# Fitting a nanobody to a DUF2511 protein from Chryseobacterium

The surface in question is a shallow, mixed patch. A helix supplies greasy side chains alongside an acidic one, a neighboring strand adds more hydrophobic bulk, and a loop with an exposed tyrosine borders them. The target is a DUF2511 domain-containing protein from Chryseobacterium, and the sequence shown may be one domain of it. The binder is a nanobody, a single antibody domain that reaches its target mainly through three loops, the CDRs.

All structures and binding outcomes here were computed, not measured in a laboratory.

Target sequence: MSCNSTEHKTLKFTKANYNGKWPFSVSQVEIYCSGYSQIYCKADNGKTYALNGSAKGASHNDPSISKVEEIWLDDPDWEGLKISYGDFITQGLILCENR

Starting nanobody: QVQLVESGGGLVQAGGSLRLSCAVSGRTSDILAMGWFRQAPGKEREFVATIFVRTNSTLYADSVKGRFTISRDTAKNMVFLQMNSLKIEDTALYYCAVVLPGQEYGGSDDDLELYWGQGTQVTVSS

Here is the predicted structure of the unmutated complex.
């Protein structure tokens, strides 16, 4: 059982195994919940991104948390829109509820 | 209001299979995801699997990956868990769950409502 540096509540999404349009320029992210409802992803580029409003607010002064716009892709089928990463937030919030 | 009824639990020998079903009724049009959780006696409830309504993508806990399959029937608002190669450690009360946007209006990206069934017991014997 994890004791002091627990990340046991992460779930991995990969581009290869995702049915929908993949929203990121990286190919793998690990989703986790921090605090009450802050949703982050750790990408295979070694950086961590805040995904939802709660996480963005909580991390705005934290230089170790990068802006998701750095990896967030435009939707090739709809000019001017980004590819939704809603499933990733949904799964992160599920982790919050089940910790 | 959402109501969930699980079925399909029972006693099975190790190595065997079971299929759990969950019927979902009530306000179902806004469901974001459906899933399964389990709780063994004396343990915390643990995540088993999720299926996302928007994409039909699936995720599994590492402990069940390759053995369990989540699926759904969109027309009937049902979600299923096919459990193969069952092990004694799979013994637990299995809960269906559905996920809707939170009470804060508009489906906030900071909040969800999780609705739970009463659970169906799966007991795996040696």
């Amino acid at each position: 059982m994890s004791c002091n540096s627990t990340e046991h509540k992460t779930l991995k999404f990969t581009k290869a195994n995702y049915n929908g349009k993949w929203p990121f320029s990286v190919s793998q992210v690990e989703i986790y919940c921090s605090g009450y409802s802050q949703i982050y992803c750790k990408a295979d580029n070694g950086k961590t991104y805040a995904l939802n409003g709660s996480a963005k607010g909580a991390s705005h002064n934290d230089p170790s948390i990068s802006k998701v716009e750095e990896i967030w892709l435009d939707d090739p089928d709809w000019e001017g829109l980004k590819i939704s990463y809603g499933d990733f937030i949904t799964q992160g919030l599920i982790l919050c509820e089940n910790r | 209001q959402v109501q969930l009824v699980e079925s399909g639990g029972g006693l099975v020998q190790a190595g065997g299979s079971l299929r759990l079903s969950c019927a979902v009724s009530g306000r179902t049009s806004d469901i974001l995801a459906m899933g399964w959780f389990r709780q063994a006696p004396g343990k915390e409830r643990e995540f088993v699997a999720t299926i996302f309504v928007r994409t039909n993508s699936t995720l599994y806990a590492d402990s069940v990956k390759g053995r369990f399959t989540i699926s759904r029937d969109t027309a009937k608002n049902m979600v299923f868990l096919q459990m193969n190669s069952l092990k004694i450690e799979d013994t637990a009360l299995y809960y269906c769950a559905v996920v809707l946007p939170g009470q804060e209006y508009g489906g906030s990206d900071d909040d969800l409502e999780l609705y739970w069934g009463q659970g169906t017991q799966v007991t795996v014997s040696s």

Residues are numbered sequentially along each chain, not by an antibody scheme.

In the starting model, the nanobody's CDR2 lay over the target's Leu11, Phe13, Tyr18, Asp87, Thr90 and Gln91. Its CDR3 reached the target's Asn52 to Ser54 and the stretch from Ile89 to Glu97. Framework residues Phe37, Arg45 and Phe47 filled in around the edge. This design was the first baseline. Each variant below was compared with the best design so far, and replaced it only if predicted to be better.

## 1. Phe52Ser/Arg54Lys

Phe52Ser/Arg54Lys was evaluated for its effect on binding to the target, and the predicted call was strongly unfavorable. Both positions are in CDR2. In the baseline, Phe52 packed against the target's Phe13, Asp87, Thr90 and Gln91, while Arg54 hydrogen-bonded to Tyr18 and formed a salt bridge with Asp87. The variant had no reliable modelled placement. Serine is much smaller and more polar than phenylalanine, so lost packing may have contributed, but the pair cannot be separated. The baseline stayed as it was.

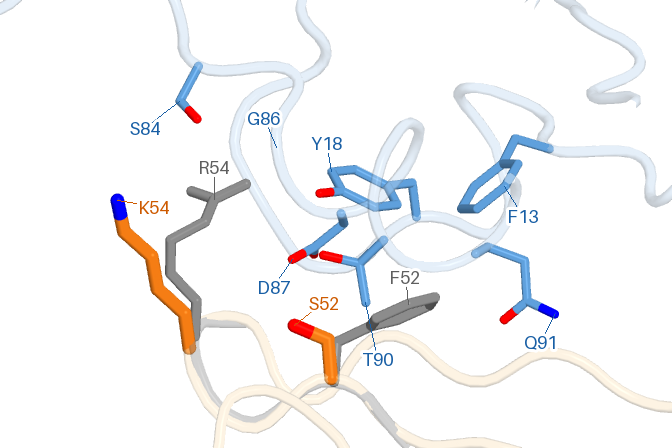
Close-up of Phe52Ser/Arg54Lys laid onto the earlier design's pose, with old side chains in gray, new ones in orange and target residues, including Phe13, Tyr18, Asp87 and Gln91, in blue. Throughout, dashed lines are the polar contacts of just the one model drawn; the text follows the consensus of the predictions, so the two can differ.

## 2. Phe52Tyr/Asp110Tyr

The Phe52Tyr/Asp110Tyr variant was predicted to be a much looser binder than the baseline, which was kept. Phe52, in CDR2, had the packing described above. Asp110, in CDR3, hydrogen-bonded to the target's Asn52 and to the backbone of Gly53 and Ser54. No trustworthy interface emerged for the variant. Tyrosine at 110 replaces a small, charged side chain with a bulky, neutral one, which may not suit those polar contacts. Whether that or the change at 52 did the damage is unresolved.

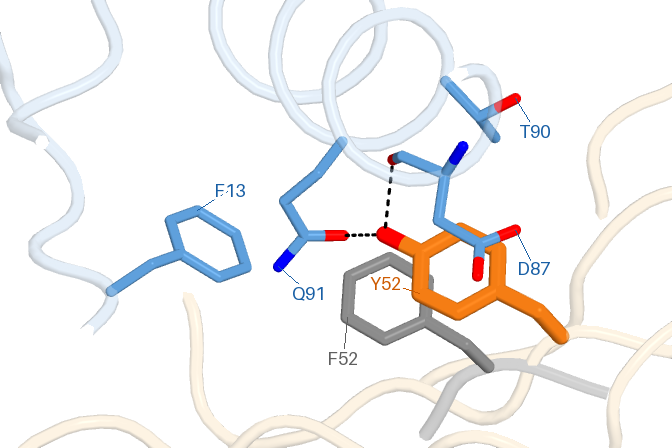
Close-up of Phe52Tyr beside the target's Phe13, Asp87, Thr90 and Gln91.

## 3. Thr55Ser/Val99Glu

The Thr55Ser/Val99Glu variant's predicted affinity for the target decreased sharply, and the baseline was retained. In CDR2, Thr55 packed on the target's Gly20 and hydrogen-bonded to Asp87. In CDR3, Val99 packed on Ile94. The variant's placement could not be modelled with confidence. Serine keeps threonine's hydroxyl, whereas glutamate puts a charge where a hydrophobic side chain had met isoleucine. That makes Val99Glu the likelier culprit, though this pair alone cannot prove it.

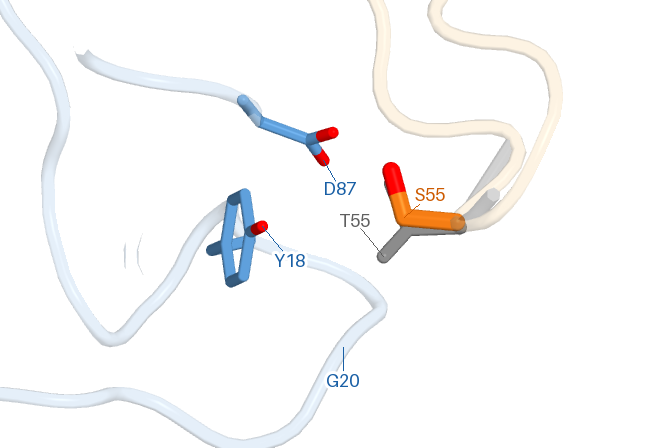
Close-up of Thr55Ser laid onto the earlier design's pose, near the target's Tyr18, Gly20 and Asp87.

## 4. Phe52Ile

In the Phe52Ile variant, the bond with the target was predicted to be about as strong as in the baseline, so the substitution was not carried forward. The CDR2 phenylalanine had packed on the target's Phe13, Asp87, Thr90 and Gln91. The isoleucine packed on Glu79 instead, because the whole modelled pose had changed. The similar result therefore does not show that isoleucine can replace phenylalanine in the original site, and the contacts do not explain why the two arrangements came out level.

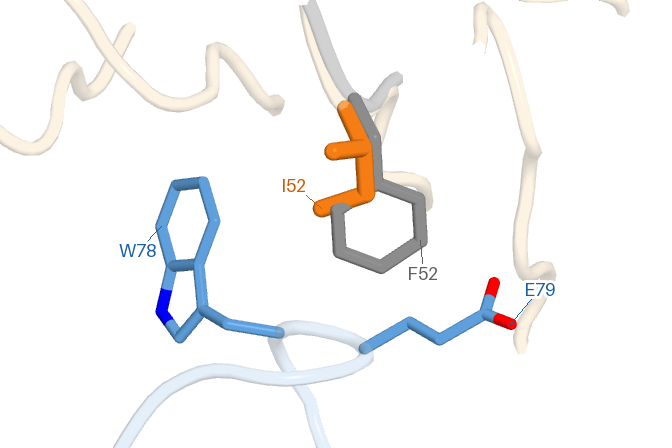
Close-up of Phe52Ile, with the old binder laid onto the new pose, near the target's Trp78 and Glu79.

## 5. Asp109Trp

Asp109Trp was evaluated for its effect on binding to the target, and the predicted call was strongly unfavorable. The baseline did not change. Asp109, in CDR3, packed on the target's Asn52 and Ile89 and hydrogen-bonded to the backbone of Gly53. Its own backbone also hydrogen-bonded to Asn52. With tryptophan there, no dependable placement was found. Tryptophan is far larger and carries no charge, so it probably could not stand in for the compact aspartate.

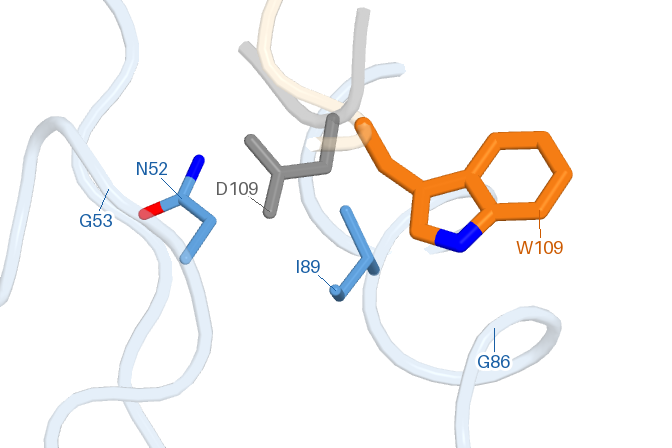
Close-up of Asp109Trp near the target's Asn52, Gly53, Gly86 and Ile89.

## 6. Leu59Ile/Leu112Phe

The Leu59Ile/Leu112Phe variant was predicted to bind much more loosely than the baseline, which remained in place. Leu59, in CDR2, packed on the target's Leu11, Phe13 and Gln91. Leu112, in CDR3, packed on Leu93. The model gave no confident interface for the pair. Both new residues are hydrophobic, so loss of greasy character is not the explanation. Shape or size may matter, but the contacts do not show which substitution was at fault.

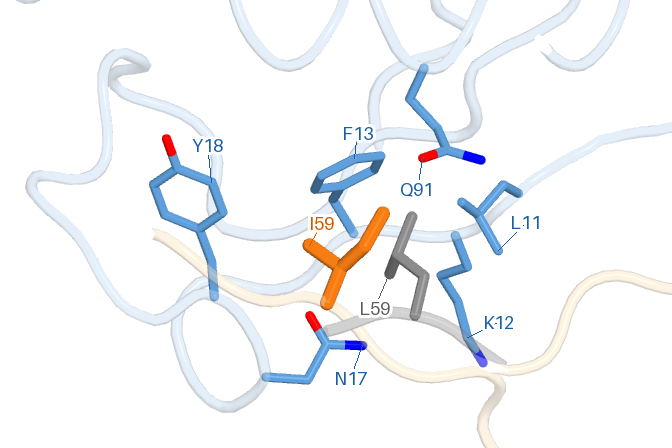
Close-up of Leu59Ile near target residues including Leu11, Phe13, Tyr18 and Gln91.

## 7. Leu59Tyr

The Leu59Tyr variant's predicted affinity for the target decreased greatly, and the baseline carried on unchanged. This was a single substitution at the CDR2 leucine that packed on the target's Leu11, Phe13 and Gln91. Once again, the variant could not be placed reliably. Tyrosine is larger than leucine and brings a polar hydroxyl, and either property may fit poorly against this largely hydrophobic spot.

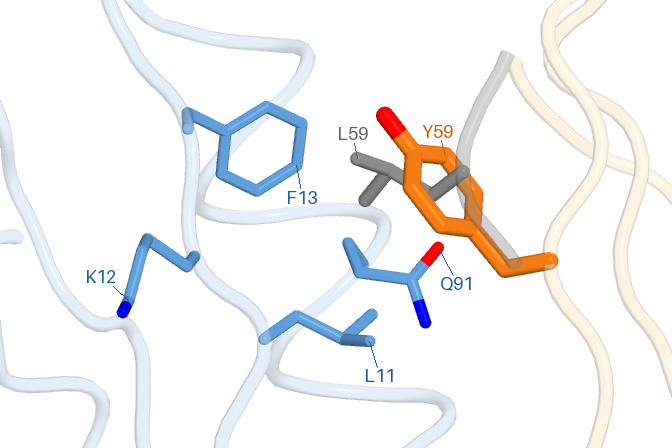
Close-up of Leu59Tyr near the target's Leu11, Lys12, Phe13 and Gln91.

## 8. Thr55Ser/Ser108Asp

In the Thr55Ser/Ser108Asp variant, the bond with the target was predicted to be stronger than in the baseline, and the variant became the new baseline. Ser55 kept the CDR2 hydrogen bond to the target's Asp87 but lost threonine's packing on Gly20. Position 108, in CDR3, had no steady target contact before or after. Elsewhere, the binder's Asp110 gained a hydrogen bond to Ser54, while Arg54 lost its salt bridge with Asp87. The contacts do not clearly account for the gain, and neither substitution can claim it alone.

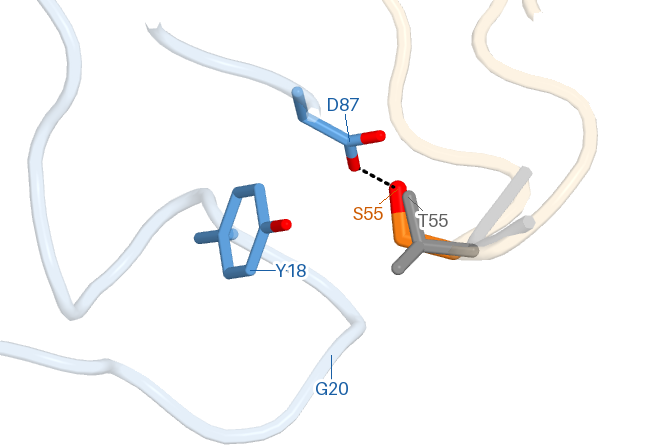
Close-up of Thr55Ser near the target's Tyr18, Gly20 and Asp87.

## 9. Phe52Met/Ser55Asp

Phe52Met/Ser55Asp was evaluated for its effect on binding to the target, and the predicted call was strongly unfavorable, leaving the baseline from variant 8 in place. There, Phe52 packed on the target's Phe13, Asp87, Thr90 and Gln91, and Ser55 hydrogen-bonded to Asp87. Neither contact could be confirmed in the variant, which lacked a reliable pose. Aspartate at 55 would set one negative charge near another, so repulsion from Asp87 is a reasonable suspicion, although methionine at 52 may also have hurt.

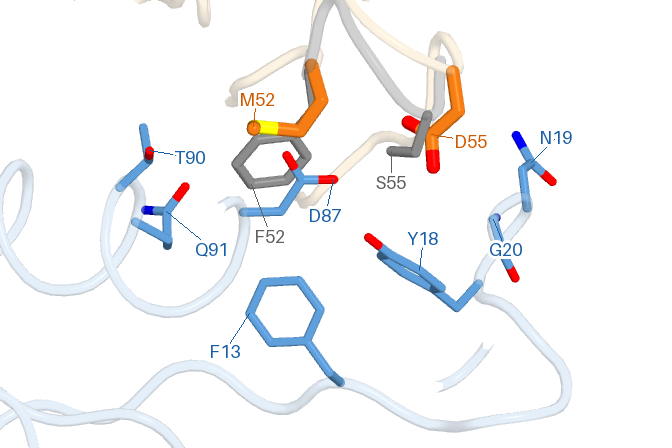
Close-up of Phe52Met/Ser55Asp laid onto the earlier design's pose, near target residues including Phe13, Tyr18, Asp87 and Gln91.

## 10. Gly102Ala/Leu114Ile

The Gly102Ala/Leu114Ile variant was predicted to be a much tighter binder than the baseline, and it took over that role. Both positions are in CDR3. Residue 102 had no steady target contact as glycine or alanine. Leu114 had packed on the target's Glu97, and Ile114 packed on both Glu97 and Ile94. The binder's Lys65 also gained packing on Asn17, while Arg45 lost a backbone hydrogen bond to Asn98 and Asp110 lost packing on Ser54. The added hydrophobic contact with Ile94 may have helped, but the two substitutions were not tested apart.

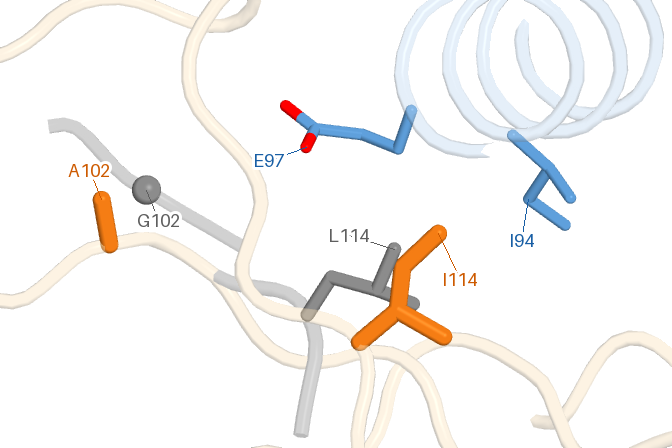
Close-up of Leu114Ile and Gly102Ala near the target's Ile94 and Glu97.

## 11. Ser57Asp/Leu112Ser

The Ser57Asp/Leu112Ser variant's predicted affinity for the target decreased by a large margin, so variant 10 remained the baseline. In CDR2, Ser57 packed on the target's Tyr18 and hydrogen-bonded to Asp87. In CDR3, Leu112 packed on Leu93. The variant yielded no convincing placement. An aspartate beside Asp87 could introduce repulsion, and serine offers less hydrophobic surface to Leu93. Either change could be responsible.

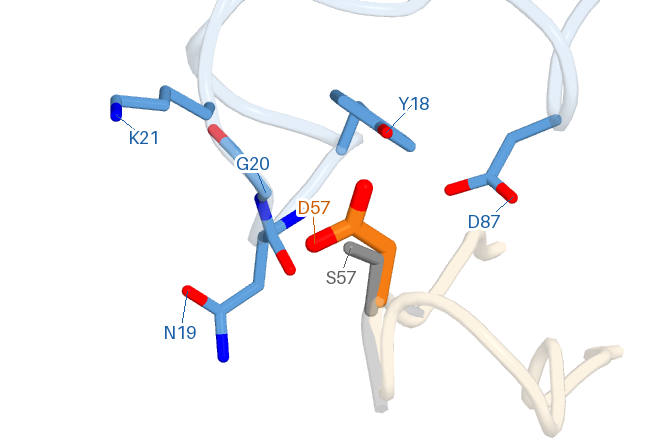
Close-up of Ser57Asp laid onto the earlier design's pose, near target residues including Tyr18, Asn19 and Asp87.

## 12. Ser57Arg/Ile114Val

In the Ser57Arg/Ile114Val variant, the bond with the target was predicted to be far weaker than in the baseline, which was kept. Ser57 had the same contacts with the target's Tyr18 and Asp87 as before, while Ile114 packed on Ile94 and Glu97. No firm interface was modelled after the substitutions. Arginine's positive charge might have been expected to suit Asp87, so charge alone does not explain the loss. Its much greater size may matter, but valine at 114 changed at the same time.

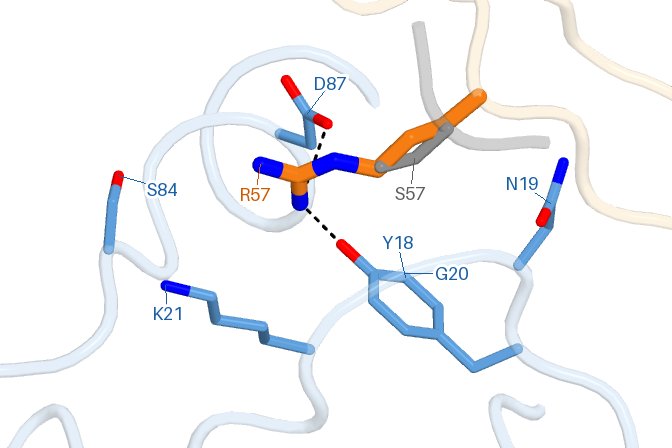
Close-up of Ser57Arg near target residues including Tyr18, Asn19, Ser84 and Asp87.

## 13. Asp109Pro

Asp109Pro was evaluated for its effect on binding to the target, and the predicted call was strongly unfavorable. The baseline stood. By this stage, Asp109 in CDR3 no longer had a steady target contact, and neither did the proline. The one recorded gain was elsewhere: the binder's Lys65 hydrogen-bonded to the backbone of the target's Ala16. The contacts therefore leave this large predicted loss unexplained.

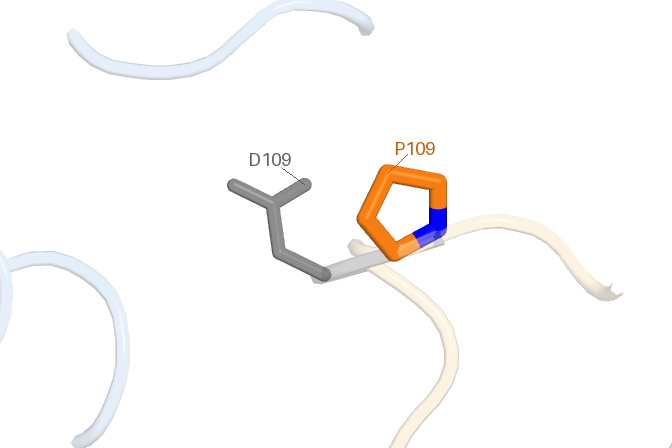
Close-up of Asp109Pro, with no target residue close enough to be drawn.

## 14. Phe52Trp

The Phe52Trp variant was predicted to be a much looser binder than the baseline, which was not replaced. In the current baseline, Phe52 packed on the target's Tyr18, Asp87, Thr90 and Gln91. Tryptophan, tested alone, left the complex without a dependable pose. It is aromatic like phenylalanine, so aromatic character was evidently not enough in the model. Its extra bulk may have been too much for this part of CDR2.

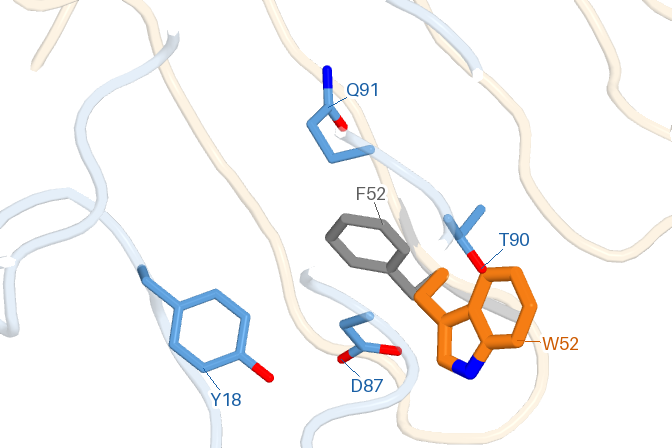
Close-up of Phe52Trp laid onto the earlier design's pose, near the target's Tyr18, Asp87, Thr90 and Gln91.

## 15. Leu59Gly

The Leu59Gly variant's predicted affinity for the target decreased markedly, and the baseline was unchanged. Leu59 now packed on five target residues: Leu11, Phe13, Asn17, Tyr18 and Gln91. Glycine has no side chain to fill that space, and the variant could not be placed with confidence. The loss of hydrophobic bulk is the simplest inference for this single substitution.

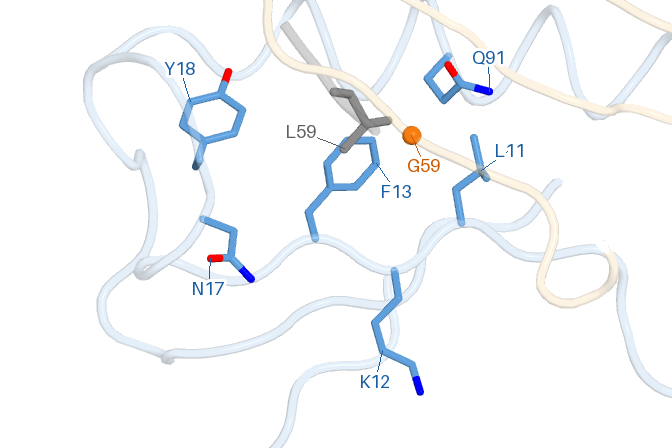
Close-up of Leu59Gly near target residues including Leu11, Phe13, Asn17, Tyr18 and Gln91.

## 16. Leu112Val

In the Leu112Val variant, the bond with the target was predicted to be stronger than in the baseline, and valine was carried forward. The CDR3 side chain still packed on the target's Leu93, while the backbone of residue 112 gained a hydrogen bond to Arg99. Nearby, the binder's Asp111 formed a salt bridge with Arg99, and Ile114 packed on Arg99 instead of Glu97. Ser57 lost its hydrogen bond to Asp87. The new contacts with Arg99, particularly the pairing of opposite charges, may have outweighed that loss.

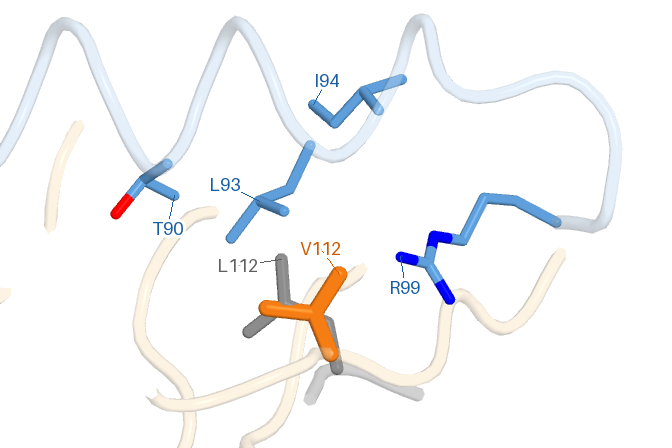
Close-up of Leu112Val near the target's Thr90, Leu93, Ile94 and Arg99.

## 17. Ser55Val

Ser55Val was evaluated for its effect on binding to the target, and the predicted call was strongly unfavorable, so variant 16 remained the baseline. Ser55, in CDR2, hydrogen-bonded to the target's Asp87. With valine, the model found no trustworthy placement. Valine's side chain cannot form that hydrogen bond, and this single substitution suggests that the polar contact matters.

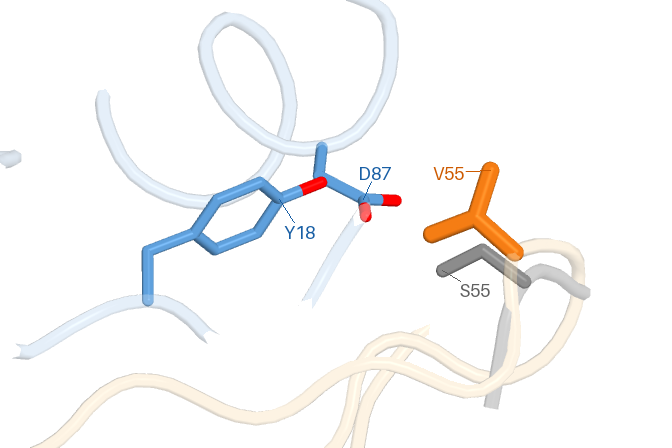
Close-up of Ser55Val laid onto the earlier design's pose, near the target's Tyr18 and Asp87.

## 18. Asp110Ser

The Asp110Ser variant was predicted to bind about as tightly as the baseline, and the substitution was not carried forward. In this baseline, Asp110 in CDR3 made only marginal contact with the target's Leu93. Serine packed on Asn52 instead. Exchanging one slight contact for another is consistent with the level result, and suggests that the charge at 110 was not essential in this context.

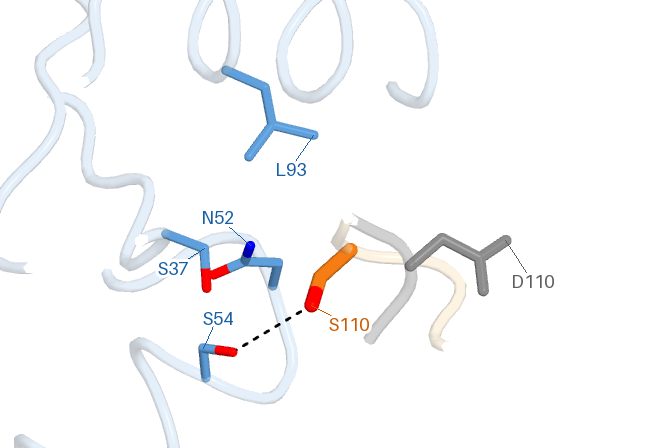
Close-up of Asp110Ser near the target's Ser37, Asn52, Ser54 and Leu93.

## 19. Thr50His/Val112Gln

The Thr50His/Val112Gln variant's predicted affinity for the target decreased heavily, and the baseline was kept. Thr50, in CDR2, hydrogen-bonded to the target's Gln91. Val112, in CDR3, packed on Leu93, and its backbone hydrogen-bonded to Arg99. Neither arrangement survived in a reliable model. Polar glutamine is a poorer match than valine for Leu93, but the larger histidine at 50 may also have contributed.

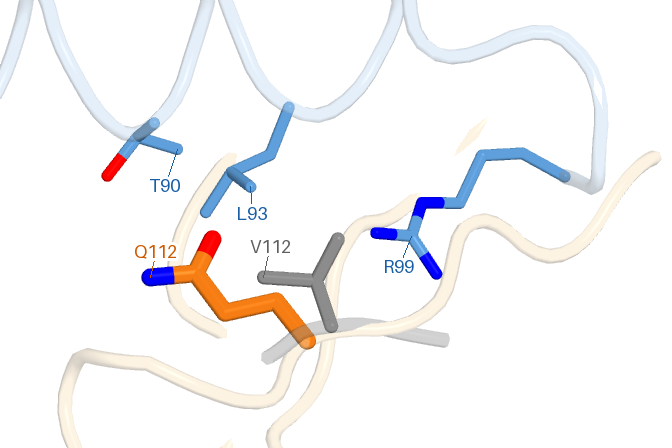
Close-up of Thr50His/Val112Gln, showing Val112Gln laid onto the earlier design's pose near the target's Thr90, Leu93 and Arg99.

## The best design

The overall best was variant 16, which carries Thr55Ser, Gly102Ala, Ser108Asp, Leu112Val and Leu114Ile relative to the start. It was predicted to bind far more tightly than the starting design, with a confident modelled interface.

Final nanobody: QVQLVESGGGLVQAGGSLRLSCAVSGRTSDILAMGWFRQAPGKEREFVATIFVRSNSTLYADSVKGRFTISRDTAKNMVFLQMNSLKIEDTALYYCAVVLPAQEYGGDDDDVEIYWGQGTQVTVSS

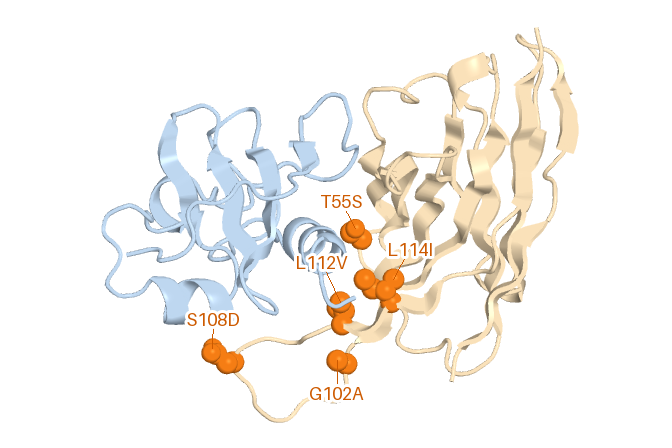
The whole final complex, with the target in pale blue, the binder in pale orange and the side chains that differ from the start shown as orange spheres.

## What this target wants from a binder

The predictions favor a hydrophobic CDR2 core. Leu59 sits against the target's Leu11, Phe13, Asn17, Tyr18 and Gln91, and both tyrosine and glycine failed there alone. Isoleucine also failed, but only alongside another change. At position 52, phenylalanine is the safest choice. Tryptophan was much worse alone, while isoleucine held level only in a different pose and an earlier baseline.

Around Asp87, the predictions favor a small hydroxyl side chain at position 55. Serine worked in the best design and threonine in the start, while valine failed alone. Aspartate there is best avoided, though it was tested only in a pair. Serine at 57 also looks worth keeping, with the same caution about the paired aspartate and arginine results.

In CDR3, the predictions favor valine at 112, against the target's Leu93 and close to Arg99. Isoleucine at 114 adds packing on Ile94 and Arg99, although its benefit was never separated from Gly102Ala. Val99 also meets Ile94, and a charge there is a doubtful choice. Asp111 is worth keeping for its modelled salt bridge with Arg99. Position 109 tolerated neither tryptophan nor proline, for reasons the contacts only partly explain, whereas 110 accepted serine without a predicted cost.

The framework contributes too. In the final model, Glu44 and Asp62 form salt bridges with the target's Lys9 and Lys12, while Phe37 and Phe47 add hydrophobic packing. None of these four was varied, so they are contacts to preserve rather than tested rules.